Side-chain recognition of chorismate mutase by a minibinder

The target is a chorismate mutase from the Terrabacteria group, an enzyme of aromatic amino acid biosynthesis.

Target sequence: METVKAFRGATTVDANTREAILAATRELLTEMIARNKIDPRRVISVFFTATPDLNAAFPAEAARQLGYNDWALLDSVEMAVPGSLPRCIRVLIHAYHGGPGQEVQHVYLREAKTLRPDRVAARD

Starting binder, 94 residues: DKYRYKLLSRLVKKAKKEFGKGMKVIFFLSEDSVILIFSAPSKNASEKEREKLLEKMKKAGEKIVKKLKGAKIKKIIEYSVSSEVRVVFFIKLK

Backbone model:
């Protein structure tokens, strides 16, 4: 039985430039789709947030660049919480999803790997 | 740069002709990287048909990369879902 699932992803961007933002976002979206076997025709919505230090492009443009022109997309700014990870792009995908043995795989790339729920940076 | 863009455009056009209708080949060139994307609709295709198409896309992309001086494949991501098959090349340029 196919149900709606939510997929989280995050990555970081080396610099506040259009090219860097879009390249990082294209990478993150591709990984989220591939690892989860998300059918692009079954996507309901895609939300993007960027930390305030990333304002040279709309991350959602990366989805259109990948050819997903029919997706419902929304860009937003992430709250500027002191001490939070800088130059960070987050993605939330809602899609119909359901296959035998397929659990949701949240995707954390680059410096955003520190945000994974199953990993704690236990460094002193 | 303009030279790499023109060369890549020509190579992609050639690859499109070799695949025929239904195949999309697109790329995005930046200062130090290229993303090269092959996609095709795959509704009603068998698993074997999907595997052959993915292999053809991978070979075509590798052929294009060999003709780009200084290019290295950083990673290849492929997937097959009900509506499409896709191979994405992440390419680093020197």
């Amino acid at each position: 039985m196919e149900t709606v699932k939510a997929f989280r992803g995050a990555t970081t961007v080396d610099a506040n430039t259009r090219e860097a933002i879009l390249a990082a976002t294209r990478e993150l979206l591709t990984e989220m789709i591939a690892r989860n076997k998300i059918d692009p025709r079954r996507v309901i919505s895609v939300f993007f947030t960027a930390t305030p230090d990333l304002n040279a492009a709309f991350p959602a443009e990366a989805a259109r660049q990948l050819g997903y022109n029919d997706w419902a997309l929304l860009d937003s700014v992430e709250m500027a919480v002191p001490g939070s990870l800088p130059r960070c792009i987050r993605v939330l995908i809602h899609a119909y999803h359901g296959g035998p043995g397929q659990e949701v795989q949240h995707v954390y790339l680059r410096e955003a790997k520190t945000l994974r729920p199953d990993r704690v940076a236990a460094r002193d | 740069d303009k030279y790499r863009y023109k060369l890549l455009s020509r190579l992609v056009k050639k690859a499109k002709k070799e695949f025929g209708k239904g195949m999309k080949v697109i790329f995005f060139l930046s200062e130090d990287s290229v993303i090269l994307i092959f996609s095709a609709p795959s509704k009603n295709a068998s698993e074997k048909e999907r595997e052959k198409l993915l292999e053809k896309m991978k070979k075509a992309g590798e052929k294009i990369v060999k003709k780009l001086k200084g290019a290295k494949i950083k990673k290849i991501i492929e997937y097959s879902v009900s509506s499409e098959v896709r191979v994405v090349f992440f390419i680093k340029l020197k």

The site on the target comprises a helical stretch from Glu19 to Ala34, a loop from Lys37 to Arg41, and a patch formed by Gln65, Leu66 and Tyr68. The binder faces it mainly with a four-stranded sheet. All structures and binding outcomes here are computed, and none has been tested by experiment. Each variant is compared with the parent sequence, meaning the best design up to that point, and all substitutions are in the binder.

1. The variant carrying lysine 74 to arginine and valine 81 to tyrosine is predicted to bind far more weakly than the parent sequence. Both positions lie on strand 3, where Lys74 has no lasting target contact and Val81 rests against target Lys37 and Asp39. The variant finds no reliable binding pose, so its contacts offer no explanation.

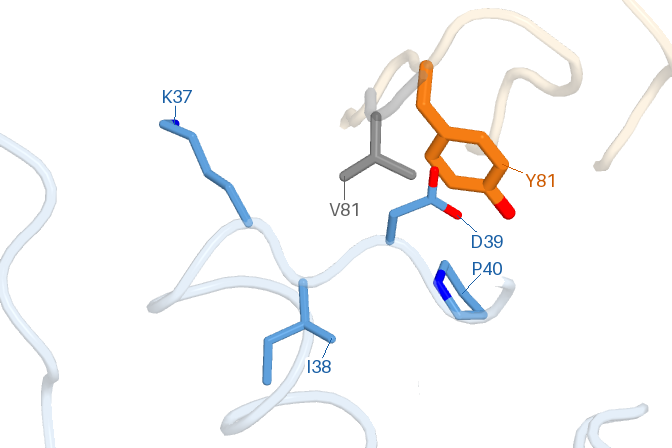
Valine 81 to tyrosine beside target Lys37 to Pro40, with the old side chain gray, the new one orange and target residues blue. The close-ups each come from a single predicted structure, whose polar contacts are dashed; the text goes by what most predictions agree on, which may be fewer bonds.

2. Benchmarked against the parent sequence, leucine 54 to alanine with valine 81 to phenylalanine ranks far lower for predicted binding. Leu54, on helix 2, lies away from the interface, while phenylalanine brings a bulky ring to the Val81 site. No dependable pose emerges, and either lost packing within the binder or altered fit at the target loop could be responsible.

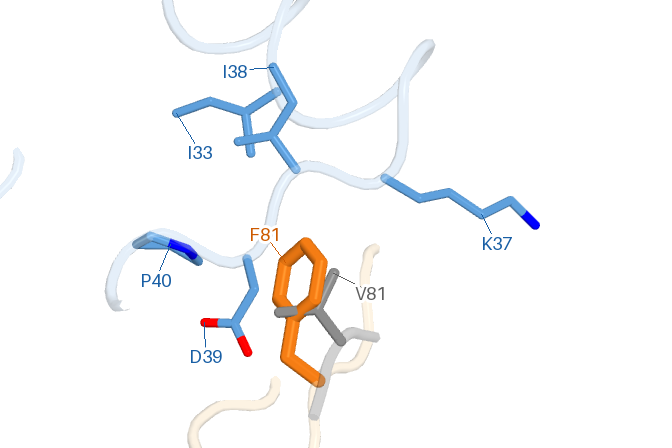
Valine 81 to phenylalanine, with target Ile33 and Lys37 to Pro40.

3. Glutamate 84 to aspartate with arginine 86 to glutamate gives a large predicted regression. On strand 4, Glu84 touches target Pro40 and hydrogen bonds to target Tyr68. Arg86 lies against that same tyrosine and hydrogen bonds to it and to the target's Leu66 backbone. The variant cannot be placed with confidence, plausibly because one side chain loses reach and the other can no longer donate hydrogen bonds.

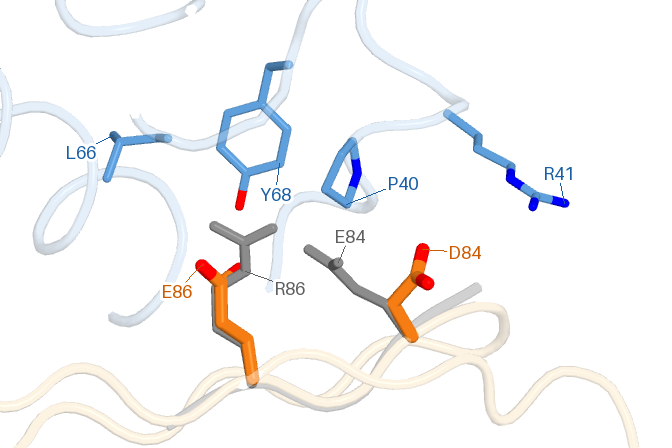
Glutamate 84 to aspartate and arginine 86 to glutamate, overlaid on the parent pose near target Pro40, Arg41, Leu66 and Tyr68.

4. Combining lysine 43 to glutamate, lysine 74 to arginine and valine 81 to tyrosine yields a far weaker predicted binder. Glu43, in a loop, forms a new salt bridge with target Arg41, Arg74 forms one with target Glu27, and Tyr81 hydrogen bonds to the target's Ile38 backbone. However, binder Ser82 and Ser83 lose their backbone hydrogen bonds to target Asp39, and Glu84 leaves target Pro40. Added salt bridges evidently do not guarantee a better complex.

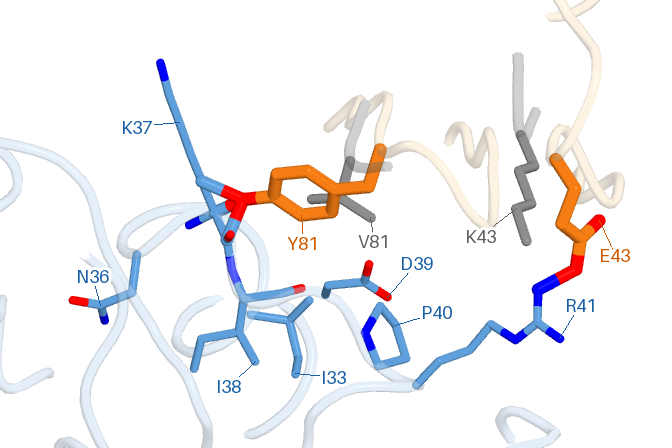
Valine 81 to tyrosine and lysine 43 to glutamate, with target Ile33 and Asn36 to Arg41.

5. Relative to the parent sequence, serine 82 to glutamate with arginine 86 to glutamine ranks far lower for computed binding. No trustworthy pose is found. The backbone of loop residue Ser82 had bonded to target Asp39, so glutamate would bring like charges together. Glutamine is polar but may be too short to replace Arg86 at target Leu66 and Tyr68.

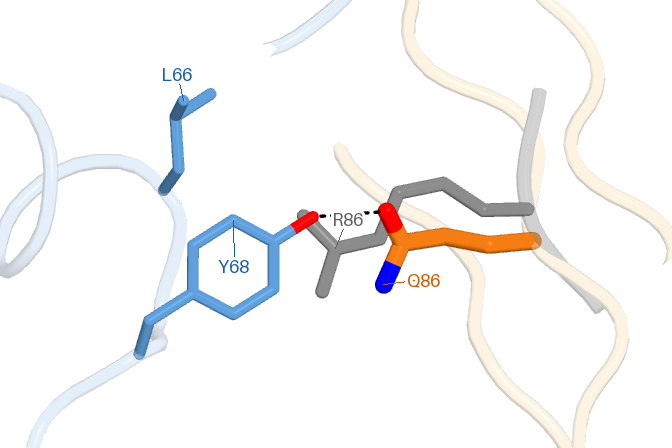
Arginine 86 to glutamine, near target Leu66 and Tyr68.

6. Glutamate 31 to asparagine with arginine 86 to serine marks a large predicted step backward, again without a settled pose. The binder's Glu31, in a loop, only grazes target Glu19. Removing the long, well-connected Arg86 side chain is the likelier cause, although the substitutions are not separated.

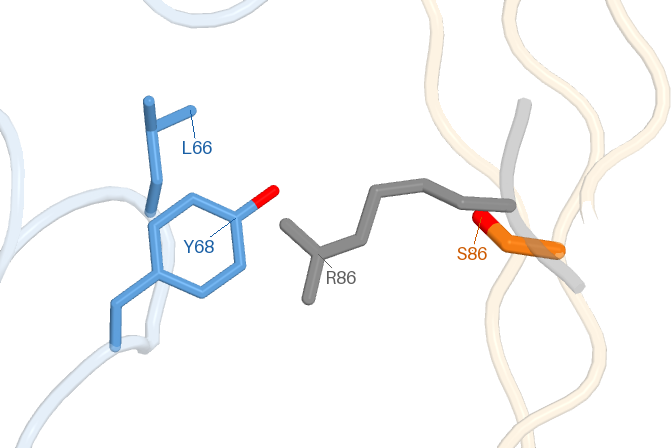
Arginine 86 to serine, near target Leu66 and Tyr68.

7. With phenylalanine 28 to asparagine, isoleucine 35 to glutamate and valine 81 to asparagine, the variant is a weaker predicted binder. On strand 1, Phe28 spans target Arg26 and Gln65, whereas Asn28 reaches only Arg26. On strand 2, Glu35 adds a salt bridge to the contact Ile35 had with that arginine. Asn81 bonds to the target's Ile38 backbone but leaves Lys37, and the binder's backbone bonds to target Asp39 disappear. The losses seem to outweigh the polar gains.

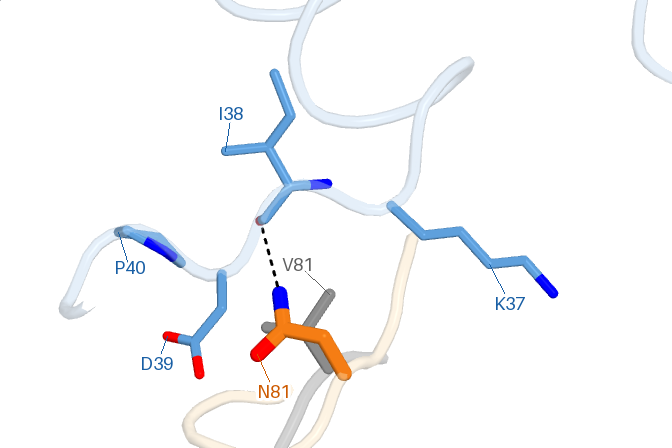
Valine 81 to asparagine, beside target Lys37 to Pro40.

8. Against the parent sequence, the combination of serine 30 to glutamine, serine 80 to glutamate and arginine 86 to asparagine ranks far lower for predicted binding. Loop residue Ser30 merely brushes target Glu19, and Ser80 on strand 3 has no persistent contact. The pose becomes uncertain, as in every variant that replaces Arg86, suggesting that this arginine helps anchor the sheet.

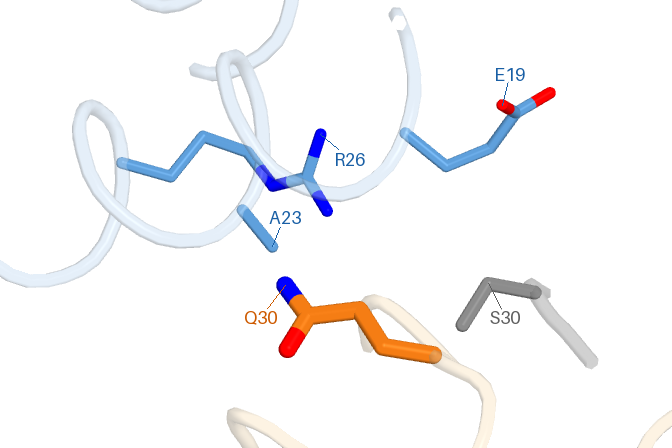
Serine 30 to glutamine, near target Glu19, Ala23 and Arg26.

9. Tyrosine 79 to alanine with serine 83 to tyrosine is a large predicted setback. Tyr79 on strand 3 covers target Ile33 and Ala34 and hydrogen bonds to Tyr68, while Ser83 bonds to target Asp39 and touches Arg41. No reliable pose remains. Alanine would uncover a hydrophobic patch, and a ring at 83 may crowd the loop.

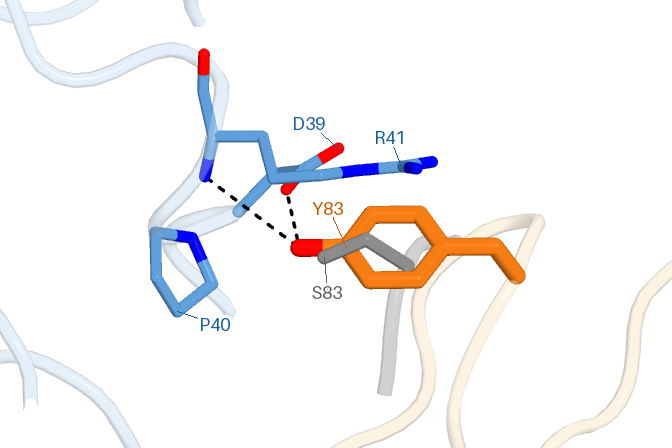
Serine 83 to tyrosine, with target Asp39, Pro40 and Arg41.

10. The variant with isoleucine 35 to aspartate, lysine 74 to arginine and valine 81 to tyrosine is a far stronger predicted binder and becomes the parent sequence. Asp35 trades a nonpolar contact with target Arg26 for a salt bridge, Arg74 pairs with target Glu27, and Tyr81 lies against target Lys37 and Asp39. Tyr79 shifts its hydrogen bond from target Tyr68 to the Ile38 backbone. Ser82 and Ser83 exchange their backbone bonds for side-chain bonds to target Asp39 and Arg41, respectively. Only Asp35 distinguishes this variant from variant 1, so it makes the difference in this background, probably by complementing the charge of Arg26.

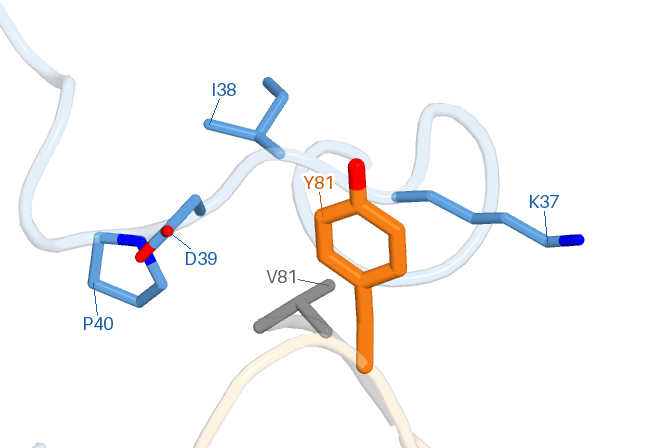
Valine 81 to tyrosine, beside target Lys37 to Pro40.

11. Benchmarked against the new parent sequence, phenylalanine 28 to lysine, aspartate 35 to tryptophan and tyrosine 81 to glutamine together rank far lower for modeled binding. The variant has no credible pose. It removes the acidic partner of target Arg26, puts a positive charge beside that arginine, and gives up the ring against target Lys37, any of which could contribute.

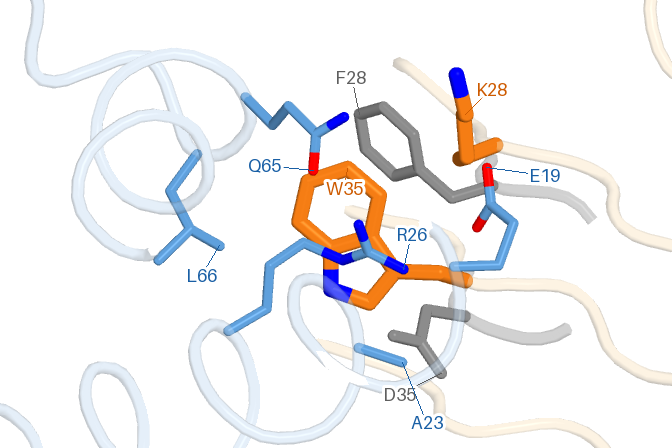
Aspartate 35 to tryptophan and phenylalanine 28 to lysine, with target Glu19, Ala23, Arg26, Gln65 and Leu66.

12. Phenylalanine 28 to tyrosine, tyrosine 81 to asparagine and phenylalanine 90 to valine produce a large predicted regression. Tyr28 keeps the old contacts and adds a hydrogen bond to the target's Gln65 backbone. Asn81 bonds to the target's Ile38 backbone, while Tyr79 loses that bond. On strand 4, Val90 falls short of target Glu27 and Thr30, which Phe90 covered. The new hydrogen bonds apparently cannot repay the lost aromatic surface.

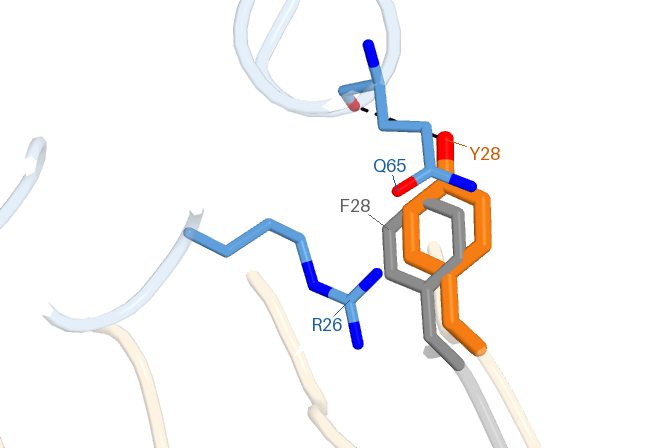
Phenylalanine 28 to tyrosine, beside target Arg26 and Gln65.

13. Serine 30 to aspartate with lysine 43 to glutamate is predicted to bind about as well as the parent sequence, which is retained. Glu43 reaches target Arg41 with a salt bridge that lysine could not make. Asp30 keeps the serine's contact with target Glu19 but brings a like charge to it. Attraction and repulsion may cancel, or both may be small.

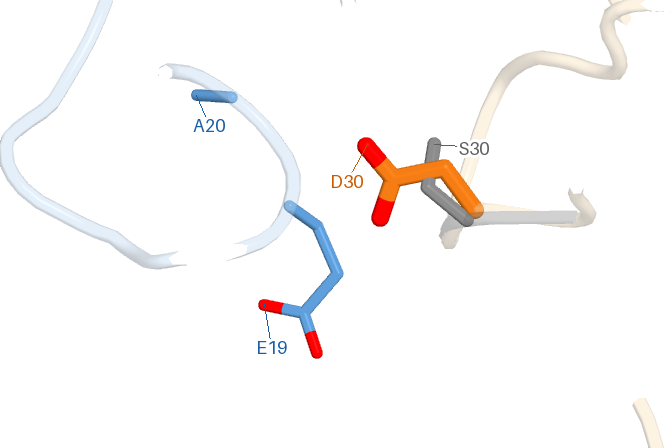
Serine 30 to aspartate, near target Glu19 and Ala20.

14. Compared with the parent sequence, phenylalanine 28 to leucine, aspartate 35 to glutamine and isoleucine 77 to methionine rank far lower for predicted binding. No secure pose is obtained. Neutral glutamine cannot form the salt bridge to target Arg26, and leucine offers it less surface. On strand 3, flexible methionine may fit target Thr30 and Glu31 less snugly than isoleucine.

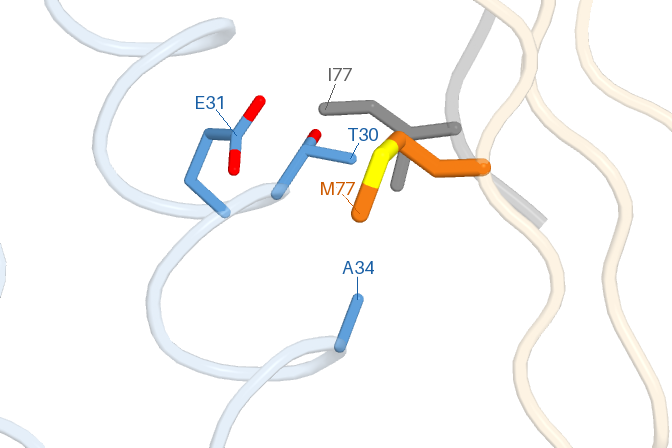
Isoleucine 77 to methionine, near target Thr30, Glu31 and Ala34.

15. Valine 34 to leucine with glutamate 55 to lysine brings essentially no predicted change, and neither is kept. These positions, on strand 2 and helix 2, have no sustained target contact before or after, which fits their tolerance of added bulk and reversed charge.

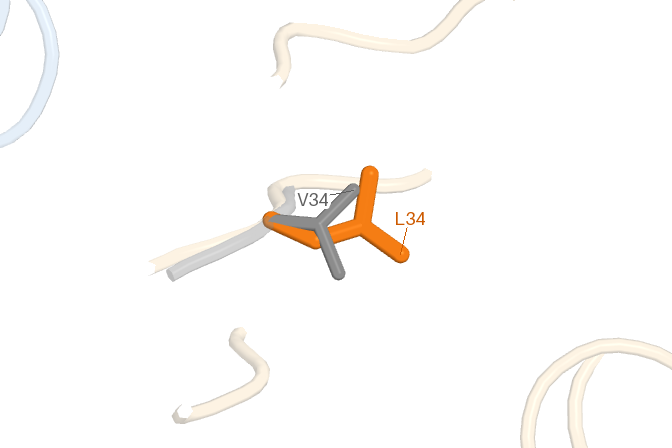
Valine 34 to leucine, with no target residue close enough to draw.

16. The variant carrying phenylalanine 28 to methionine, arginine 74 to aspartate and tyrosine 81 to phenylalanine is a far weaker predicted binder. Met28 still touches target Arg26 and Gln65, and Phe81 spreads across target Ile33 and Lys37 to Pro40. Asp74, however, faces target Glu27 with a like charge in place of a salt bridge. Tyr79 and Ser82 also lose their bonds to target Ile38 and Asp39. Repulsion and a shifted fit at the loop are both plausible costs.

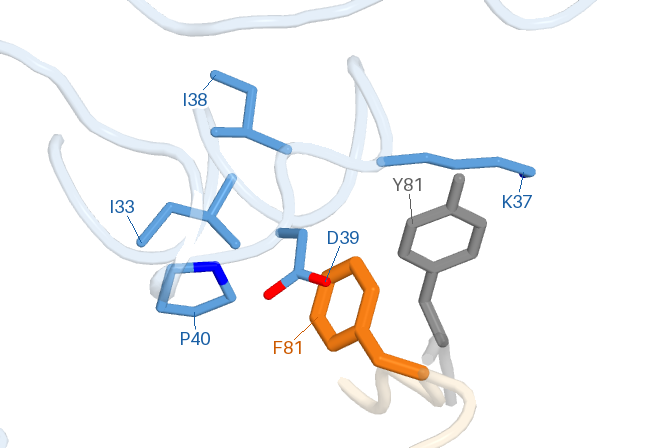
Tyrosine 81 to phenylalanine, with target Ile33 and Lys37 to Pro40.

17. Set against the parent sequence, isoleucine 26 to tyrosine, phenylalanine 28 to histidine and phenylalanine 90 to leucine rank lower for computed binding. On strand 1, the binder's Ile26 scarcely reaches target Gln65, whereas Tyr26 hydrogen bonds to the target's Leu66 backbone. His28 keeps the phenylalanine's contacts and bonds to the target's Gln65 backbone. Leu90 retains target Glu27 but loses Thr30. As in variant 12, reduced hydrophobic coverage may outweigh added hydrogen bonds.

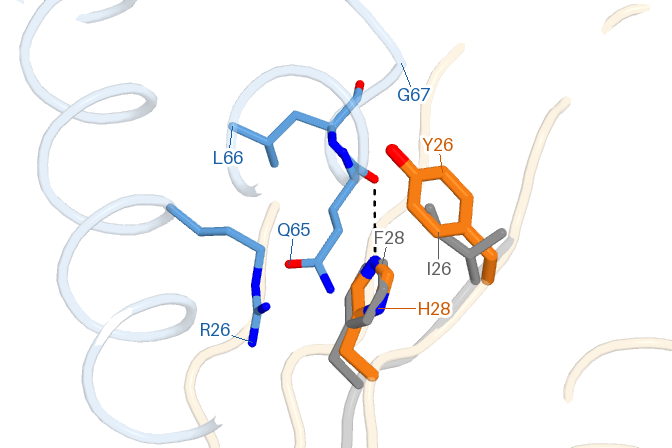
Phenylalanine 28 to histidine and isoleucine 26 to tyrosine, with target Arg26, Gln65, Leu66 and Gly67.

18. Lysine 43 to glutamate with serine 80 to alanine is a predicted improvement and becomes the parent sequence. Glu43 again pairs with target Arg41, while position 80 stays out of contact. Binder Ser83 takes over from Ser82 in hydrogen bonding to target Asp39, and Glu84 regains its contacts with target Pro40 and Tyr68. Glu43 brings no net gain in variants 4 and 13, so the benefit may depend on Ala80 or on the absence of their other substitutions.

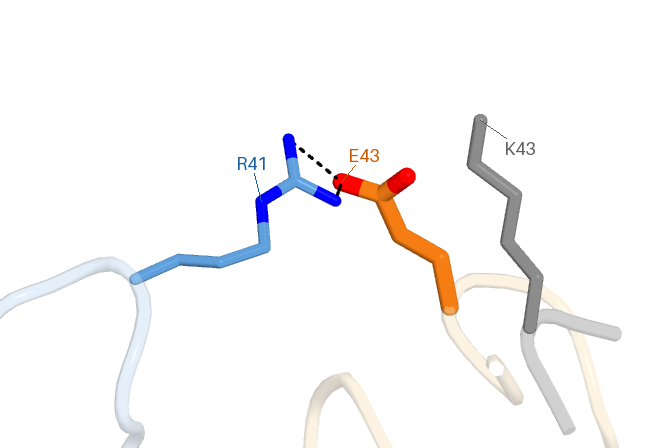
Lysine 43 to glutamate, beside target Arg41.

19. With phenylalanine 28 to leucine, isoleucine 77 to tryptophan and tyrosine 79 to valine, the variant is predicted to bind far more weakly. Leu28 preserves contact with target Arg26 and Gln65. Trp77 extends to target Ala34 and Arg35 and hydrogen bonds to target Glu31. Val79, though, touches only target Ala34, abandoning Ile33, Lys37 and Ile38, and Glu84 disengages from target Pro40 and Tyr68. Extra bulk on the helix seems a poor exchange for the hold on the loop.

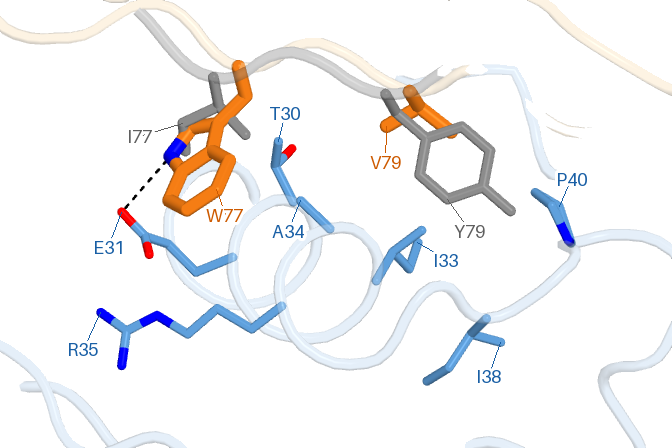
Isoleucine 77 to tryptophan and tyrosine 79 to valine, with target Thr30, Glu31, Ile33, Ala34, Arg35, Ile38 and Pro40.

The best design is variant 18, which has a confidently modeled interface and ranks far above the start for predicted binding. It carries Asp35, Arg74 and Tyr81 from variant 10, together with Glu43 and Ala80.

Final sequence: DKYRYKLLSRLVKKAKKEFGKGMKVIFFLSEDSVDLIFSAPSENASEKEREKLLEKMKKAGEKIVKKLKGAKIRKIIEYAYSSEVRVVFFIKLK

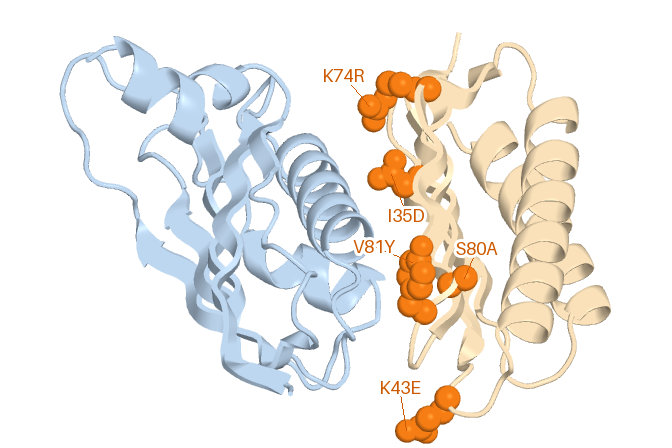
The final complex, with the target pale blue, the binder pale orange and side chains that differ from the start as orange spheres.

The predictions favor a binder that matches the target's charges. The clearest case is aspartate at 35 opposite target Arg26. Glutamate at 43 meets target Arg41, while Arg74 and Lys75 meet the acidic pair of target Glu27 and Glu31, although Arg74 also lies near the like charge of target Arg110.

Between these charges, the models favor broad hydrophobic coverage: Phe28 over target Arg26 and Gln65, Ile77, Val88 and Phe90 around target Thr30, and Tyr79 against target Ile33, Lys37 and Ile38. Tyr81 suits target Lys37, but appears in improved designs only alongside Asp35. Small serines at 82 and 83 fit beside target Asp39, and the long polar side chains of Glu84 and Arg86 hold target Tyr68.

The predictions argue against replacing Arg86 or Phe28, shrinking the rings at 79 and 90, removing the charge at 35, or placing an acid at 74. These changes always come with others, so their individual costs are uncertain. Across the series, extra hydrogen bonds are a poor guide to predicted binding when established packing is lost.